Student: The target is a DUF3010 family protein from Flavobacterium: MFLRFIKDFSLKKIIKNSLSNYQPTVATGKVLSVGVVLDESYFNDKEALVSELVSKGIARNAIETLSFLESVKKGQEPKDAFFTRGNISATGSFNKNDVEAFINKTFDMLISYYDVDKPPLMLATIKSKAKFKVGFATTNDRLDNFMISLPAEKYKEFVAELFKYLKILNKI

The starting minibinder is: SSSSRRGRRPIIIKLRSFFDDDDDDDDDWILIVVTANEDGGELTEEDKKALKKGEKKAKKYAKKVEKAAKKQ

Folding the sequences together gives this model.
């Protein structure tokens, strides 16, 4: 527990530096590929969220997820891509190949599906190469291009509002 | 209108702007307020106007992005 706070403190310094170099991009083009970063320490509706995205017209095989967990017991590792604080080096690099592949993929859209900031999750969003970043208005507003002030449990409403504005923005 | 606003729950949508806007010192954001009635009743004329204003801002931004991309 105490080591968690020390890790988060050092990651906050890395995040501050990374955000000083952040440059917003002009994102054009349609959304076909979608990455989703989730905090599965408290959000348990991942498959329902993915189903909502599919119902809005995103191909299921074009959706990838990356889940943050506070801890994982040996022999209970999720099959889908995940990370813990232990997968982040002292310099802020992810030490896990599937995480590196996720953050280096240029998704058309990344949904940072966490409504409470935690340094590991913020780092994943910052390092992502996605063209258009979406998240919650309760998180640091330098993280995303588009933010919605809904709580995470209202995932149906979140997806509905998101896709309404994707259409207005000519991204779908 | 003197209509009651009971049961209203604002949803704020923030869209990061690539372009500076002299009307907003923090020029990074376009703010859209969406109002939802808990009772499922029709939106007031005030709410409809606010919603249309936000949609118009988003559409205007989308056109600016397309124009800028073509000049590249």
């Amino acid at each position: 527990m105490f080591l968690r706070f020390i890790k988060d403190f050092s990651l906050k310094k890395i995040i501050k530096n990374s955000l000083s170099n952040y440059q917003p991009t002009v994102a054009t083009g349609k959304v076909l590929s979608v990455g989703v970063v989730l905090d599965e320490s408290y959000f348990n509706d991942k498959e329902a969220l993915v189903s909502e995205l599919v119902s809005k017209g995103i191909a299921r095989n074009a959706i990838e997820t990356l889940s943050f967990l506070e801890s994982v017991k040996k022999g209970q590792e999720p099959k889908d891509a995940f990370f813990t604080r232990g997968n982040i080096s002292a310099t802020g690099s992810f030490n896990k190949n599937d995480v590196e592949a996720f953050i280096n993929k240029t998704f058309d859209m990344l949904i940072s599906y966490y409504d409470v900031d935690k340094p590991p999750l913020m780092l994943a969003t910052i390092k992502s190469k996605a063209k258009f970043k979406v998240g919650f208005a309760t998180t640091n507003d330098r993280l995303d291009n588009f933010m919605i002030s809904l709580p995470a449990e209202k995932y149906k409403e979140f997806v509905a509002e998101l896709f309404k504005y994707l259409k207005i923005l000519n991204k779908i | 209108s003197s209509s009651s606003r009971r049961g209203r729950r604002p949803i704020i949508i923030k869209l990061r702007s690539f372009f500076d806007d002299d009307d907003d010192d923090d020029d990074d954001w376009i703010l859209i307020v969406v109002t939802a009635n808990e009772d499922g009743g029709e939106l007031t004329e005030e709410d409809k106007k606010a919603l249309k204003k936000g949609e118009k801002k988003a559409k205007k931004y989308a056109k600016k992005v397309e124009k800028a991309a073509k000049k590249q």

All structures, and all verdicts on whether binding rises, falls or holds, are computed rather than measured.

The first step is K to L at position 59, where the binder's helix rests against target I168. Is predicted binding up, down or flat?

Tutor: Flat, so the starting design stays. Leucine also rests against I168, which suggests that this contact needs only a stretch of hydrocarbon, something both side chains offer.

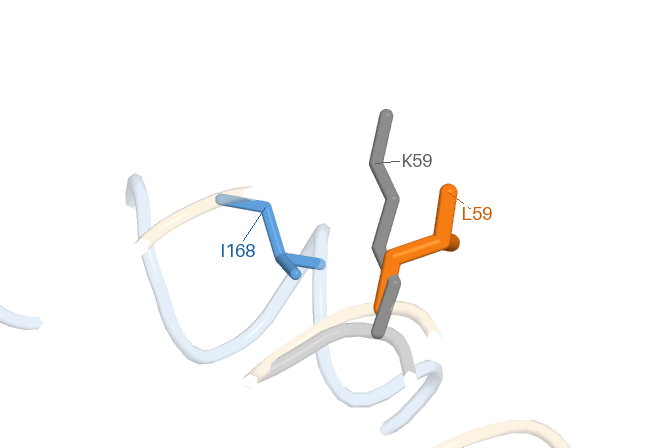
K to L at position 59 beside target I168, with the old side chain gray, the new one orange and target residues blue. These views use one predicted model apiece and draw its polar contacts as dashes; some don't hold up in repeat predictions, and the text doesn't count them.

Student: L15, on the binder's first strand, touches target F146 and L169. Does L to Y at position 15 weaken or strengthen the modelled association?

Tutor: It weakens it, and no reliable bound arrangement emerges. Tyrosine may be too bulky or too polar for this greasy patch.

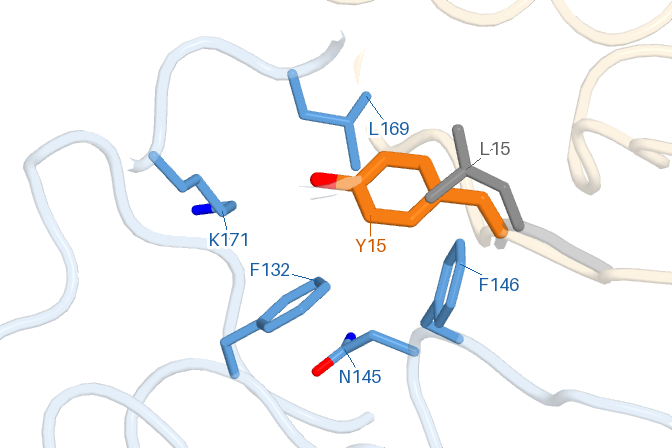
L to Y at position 15, with target F132, N145, F146, L169 and K171.

Student: On the same strand, I11 lies against target L150. Does I to E at position 11 make the binder stick better?

Tutor: No, predicted binding gets worse, and the binder's placement becomes uncertain. A charged carboxylate is probably a poor partner for that leucine.

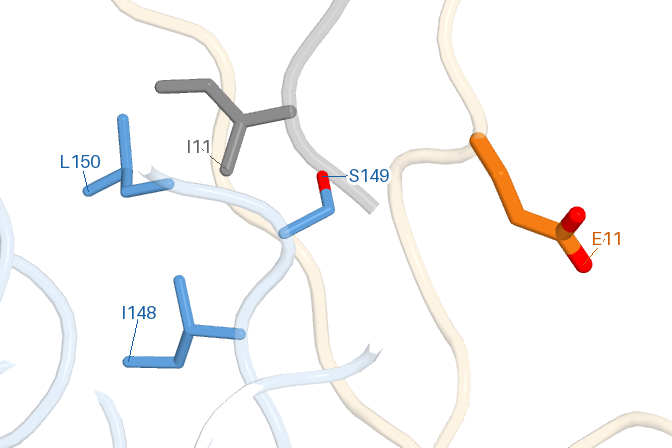
I to E at position 11, laid onto the earlier design's pose, with target I148, S149 and L150.

Student: W29, on the binder's second strand, contacts target D141 and M147. Is computed binding lower or higher after W to F at position 29?

Tutor: Higher, making this the best design so far. Phenylalanine keeps both partners, while binder K14 settles against target M147 and loses its salt bridge to D141. The smaller ring may fit more comfortably, though the contacts don't clearly explain the gain.

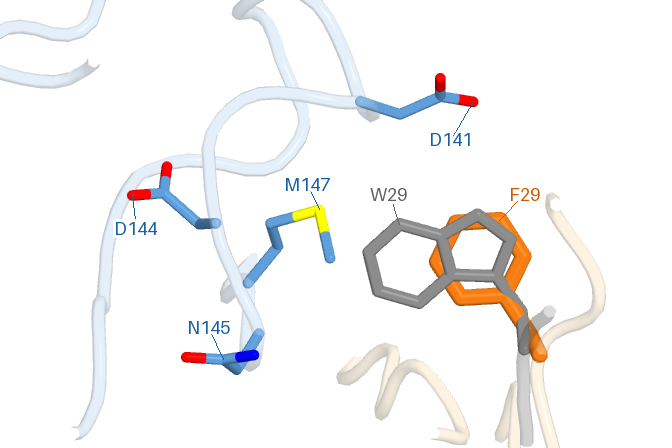
W to F at position 29, with target D141, D144, N145 and M147.

Student: The binder's helix meets target L169 through A62. A to L at position 62: keep or toss?

Tutor: Toss; predicted binding is far worse, with no dependable pose. The helix probably sits too close to the target here to accommodate leucine.

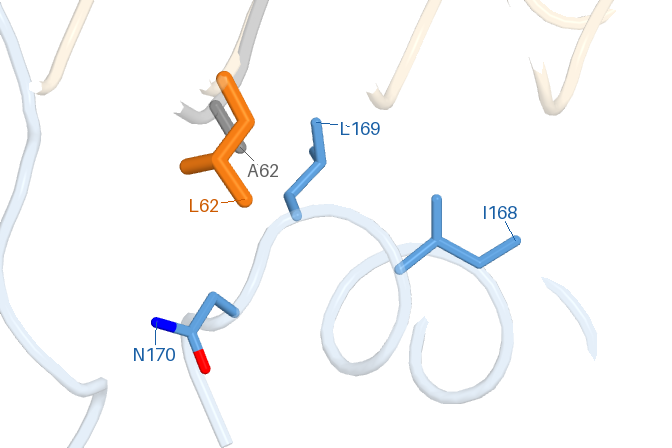
A to L at position 62, with target I168, L169 and N170.

Student: Binder K14 leans on target M147, and their backbones share a hydrogen bond. Up, down or flat after K to H at position 14?

Tutor: Far down in the prediction, and the binder cannot be placed with confidence. Histidine could make the same backbone bond, so lysine's reach or positive charge, near target D141, is likely what matters.

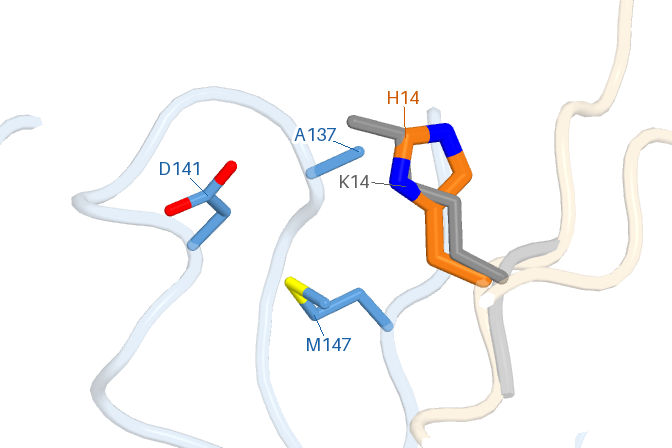
K to H at position 14, with target A137, D141 and M147.

Student: First-strand R16 forms a salt bridge with target D141 and hydrogen bonds to its backbone. It also touches target N145 and pairs with it backbone to backbone. Does R to N at position 16 weaken or strengthen the association?

Tutor: It is predicted to weaken it. Asparagine keeps those contacts except the salt bridge. Binder F18 shifts from target V26 to P24, R142 and N145, and binder T35 loses some contact with target E161 and Y165. Losing a long, positive side chain may be the cost.

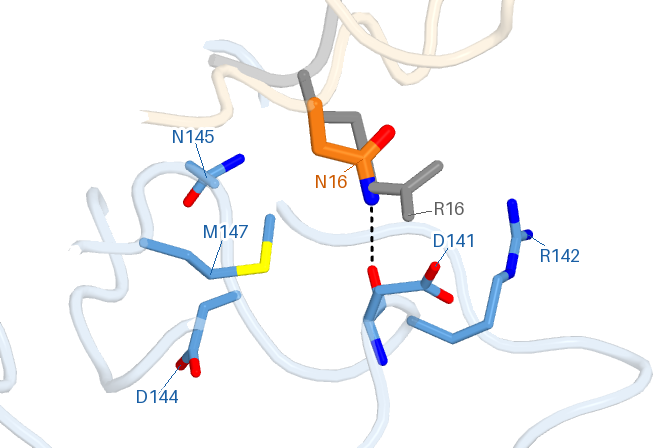
R to N at position 16, with target D141, R142, D144, N145 and M147.

Student: Take that same arginine, against target D141 and N145. Does R to K at position 16 make the binder stick better?

Tutor: No, expected binding stays roughly where it was, so arginine remains. Lysine holds N145 but lets go of D141, which forms a salt bridge with binder K14 instead. Binder T35 loses its hydrogen bonds to the target. Positive charge in this area seems to count for more than any particular bond.

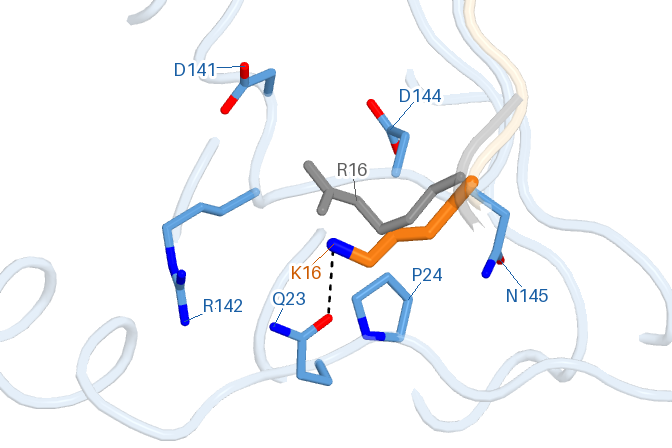
R to K at position 16, with target Q23, P24, D141, R142, D144 and N145.

Student: Is modelled binding lower or higher after R to Y at position 16, again replacing the arginine beside target D141 and N145?

Tutor: Much lower. Tyrosine retains N145 but loses D141, and no replacement salt bridge appears. Binder T35 loses its hydrogen bonds too, but that is tolerated with lysine, so a rigid, uncharged ring is the likelier problem.

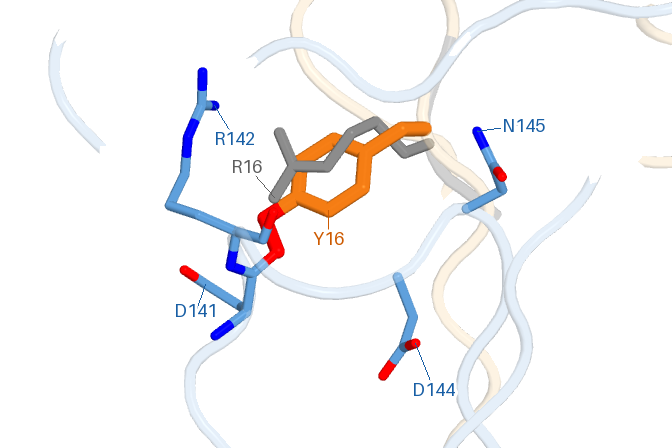
R to Y at position 16, with target D141, R142, D144 and N145.

Student: Back to binder L15, which touches target F146 and L169. L to S at position 15: keep or toss?

Tutor: Toss; computed binding falls sharply, leaving no trustworthy pose. Serine is probably too small and polar to cover the patch. Together with tyrosine, it points to a need for a medium-sized hydrophobic side chain.

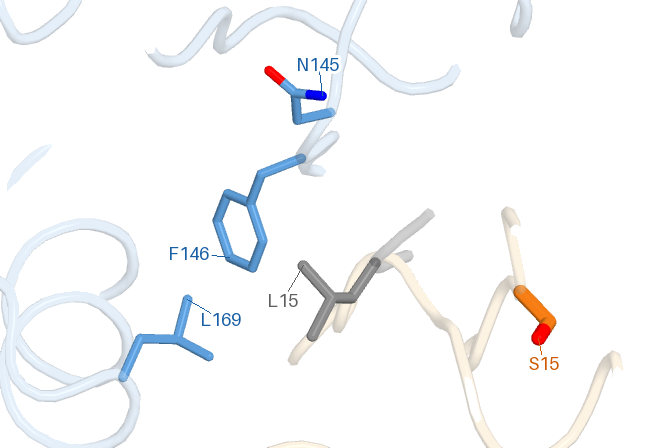
L to S at position 15, laid onto the earlier design's pose, with target N145, F146 and L169.

Student: A36, on the binder's second strand, only grazes target E161. Up, down or flat after A to R at position 36?

Tutor: Predicted binding is up, and the swap joins F29 in the best design so far. Arginine reaches target E157, plausibly suiting that acidic stretch of helix. Elsewhere, binder K14 regains its salt bridge to target D141 and binder R16 adds target P24 and D144, while binder L15 and T35 lose some contact, so the effect may not be purely local.

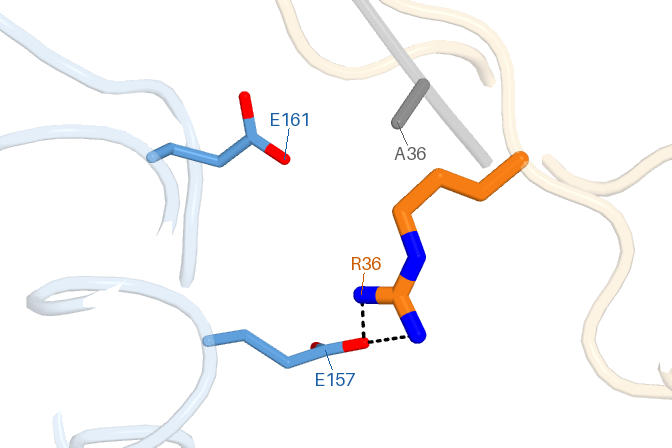
A to R at position 36, with target E157 and E161.

Student: P10, on the binder's first strand, hardly reaches target S149. Does P to E at position 10 weaken or strengthen the association?

Tutor: It strengthens it in the prediction, so E10 is carried forward too. The glutamate has no stable target contact, but neighbouring R9 gains a salt bridge with target E157. Removing proline may let the strand adopt a better shape.

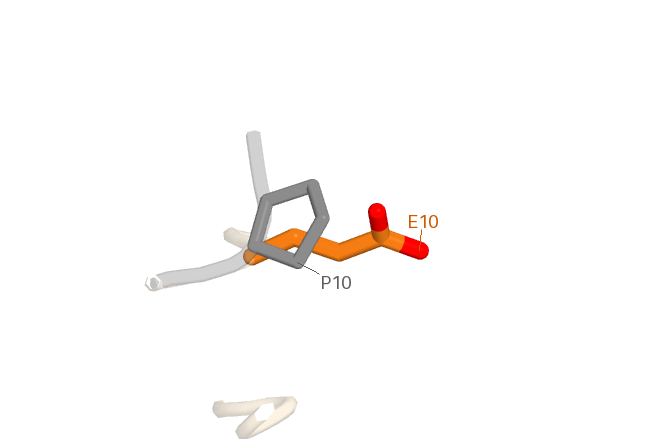
P to E at position 10, with no target residue near enough to be drawn.

Student: In this updated binder, A62 still sits against target L169. Does A to L at position 62 make it stick better here?

Tutor: No, modelled binding is again far worse. Leucine touches target L169 and N170, and contacts appear elsewhere, but binder E55 loses its salt bridge with target K164. The extra bulk may displace the helix; added contacts need not mean a better fit.

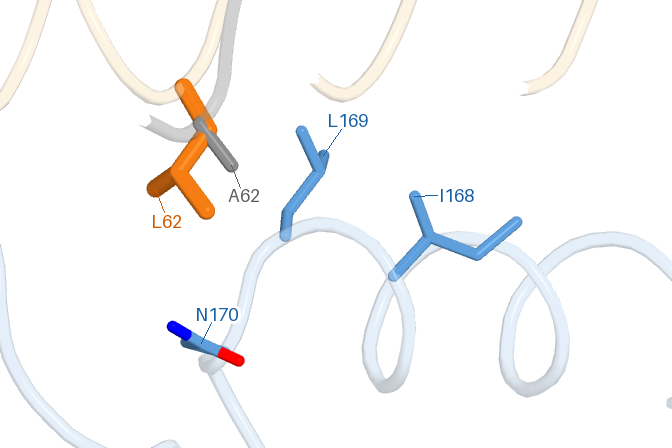
A to L at position 62, with target I168, L169 and N170.

Student: First-strand R9 has that salt bridge with target E157. Is binding lower or higher after R to E at position 9?

Tutor: Neither; the prediction is essentially the same, and R9 stays. Glutamate pairs with target K154 instead, while binder I13 loses touch with target I148. With both charges nearby, the target can apparently partner either side chain.

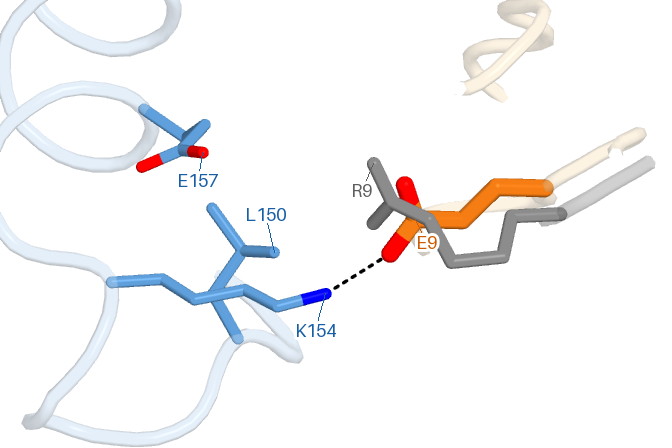
R to E at position 9, with target L150, K154 and E157.

Student: A69, near the end of the binder's helix, touches T28 in a target loop. A to V at position 69: keep or toss?

Tutor: Either, as predicted binding is about the same; alanine stays. Valine also touches T28, and binder R36 loses its salt bridge to target E157. There seems to be room for a slightly larger side chain, but no reward.

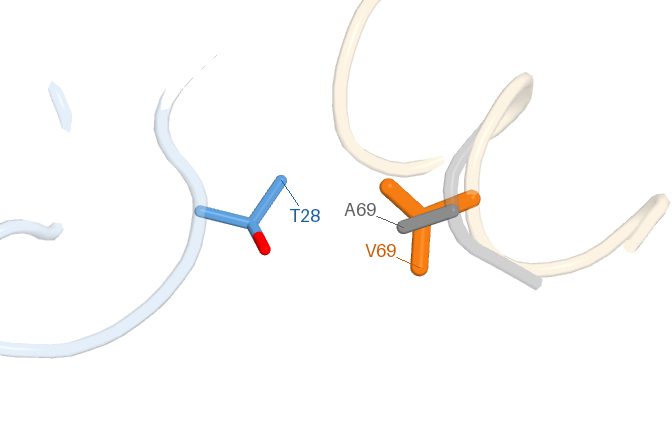
A to V at position 69, with target T28.

Student: On the same helix, E66 just brushes target N170. Up, down or flat after E to A at position 66?

Tutor: Flat, as computed, so E66 remains. Alanine makes no lasting target contact, suggesting that the glutamate contributes little to the interface.

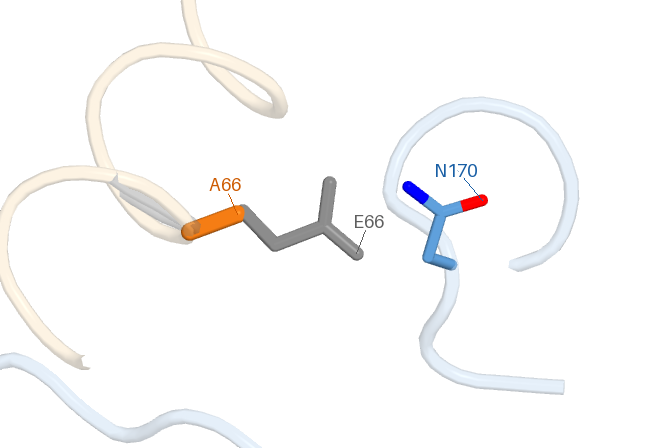
E to A at position 66, with target N170.

Student: Which design is best overall?

Tutor: The one combining W to F at position 29, A to R at position 36 and P to E at position 10. It is predicted to bind far better than the start, with a confidently modelled interface: SSSSRRGRREIIIKLRSFFDDDDDDDDDFILIVVTRNEDGGELTEEDKKALKKGEKKAKKYAKKVEKAAKKQ

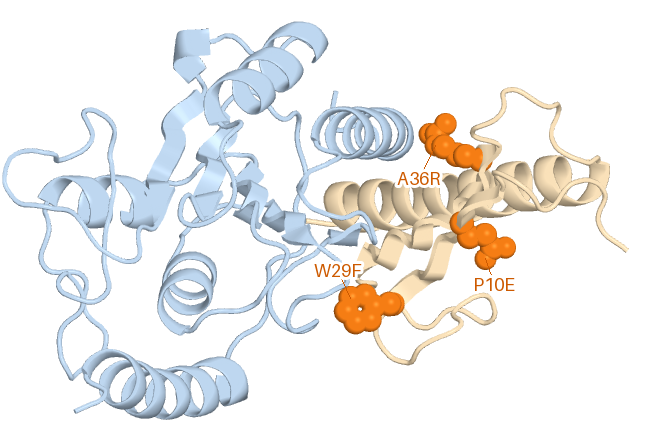
The final complex, with the target pale blue, the binder pale orange and side chains that differ from the start as orange spheres.

Student: So what does this target want from a binder?

Tutor: The predictions favor a strand whose backbone pairs, at binder positions 12, 14 and 16, with target S149, M147 and N145. Hydrophobic I11, I13 and L15 on that strand cover target L150, I148, F146, Y165 and L169. Binder positions 14 and 16 do best with long, positive side chains near target D141.

On the binder's second strand, they favor phenylalanine over tryptophan at 29, and arginine at 36 facing target E157 and E161. Glutamate is preferred to proline at binder position 10, and 62 does best staying small, while 9, 59, 66 and 69 tolerate the swaps tried. The predictions argue against negative charge at 11, serine or tyrosine at 15, histidine at 14, asparagine or tyrosine at 16, and leucine's bulk at 62.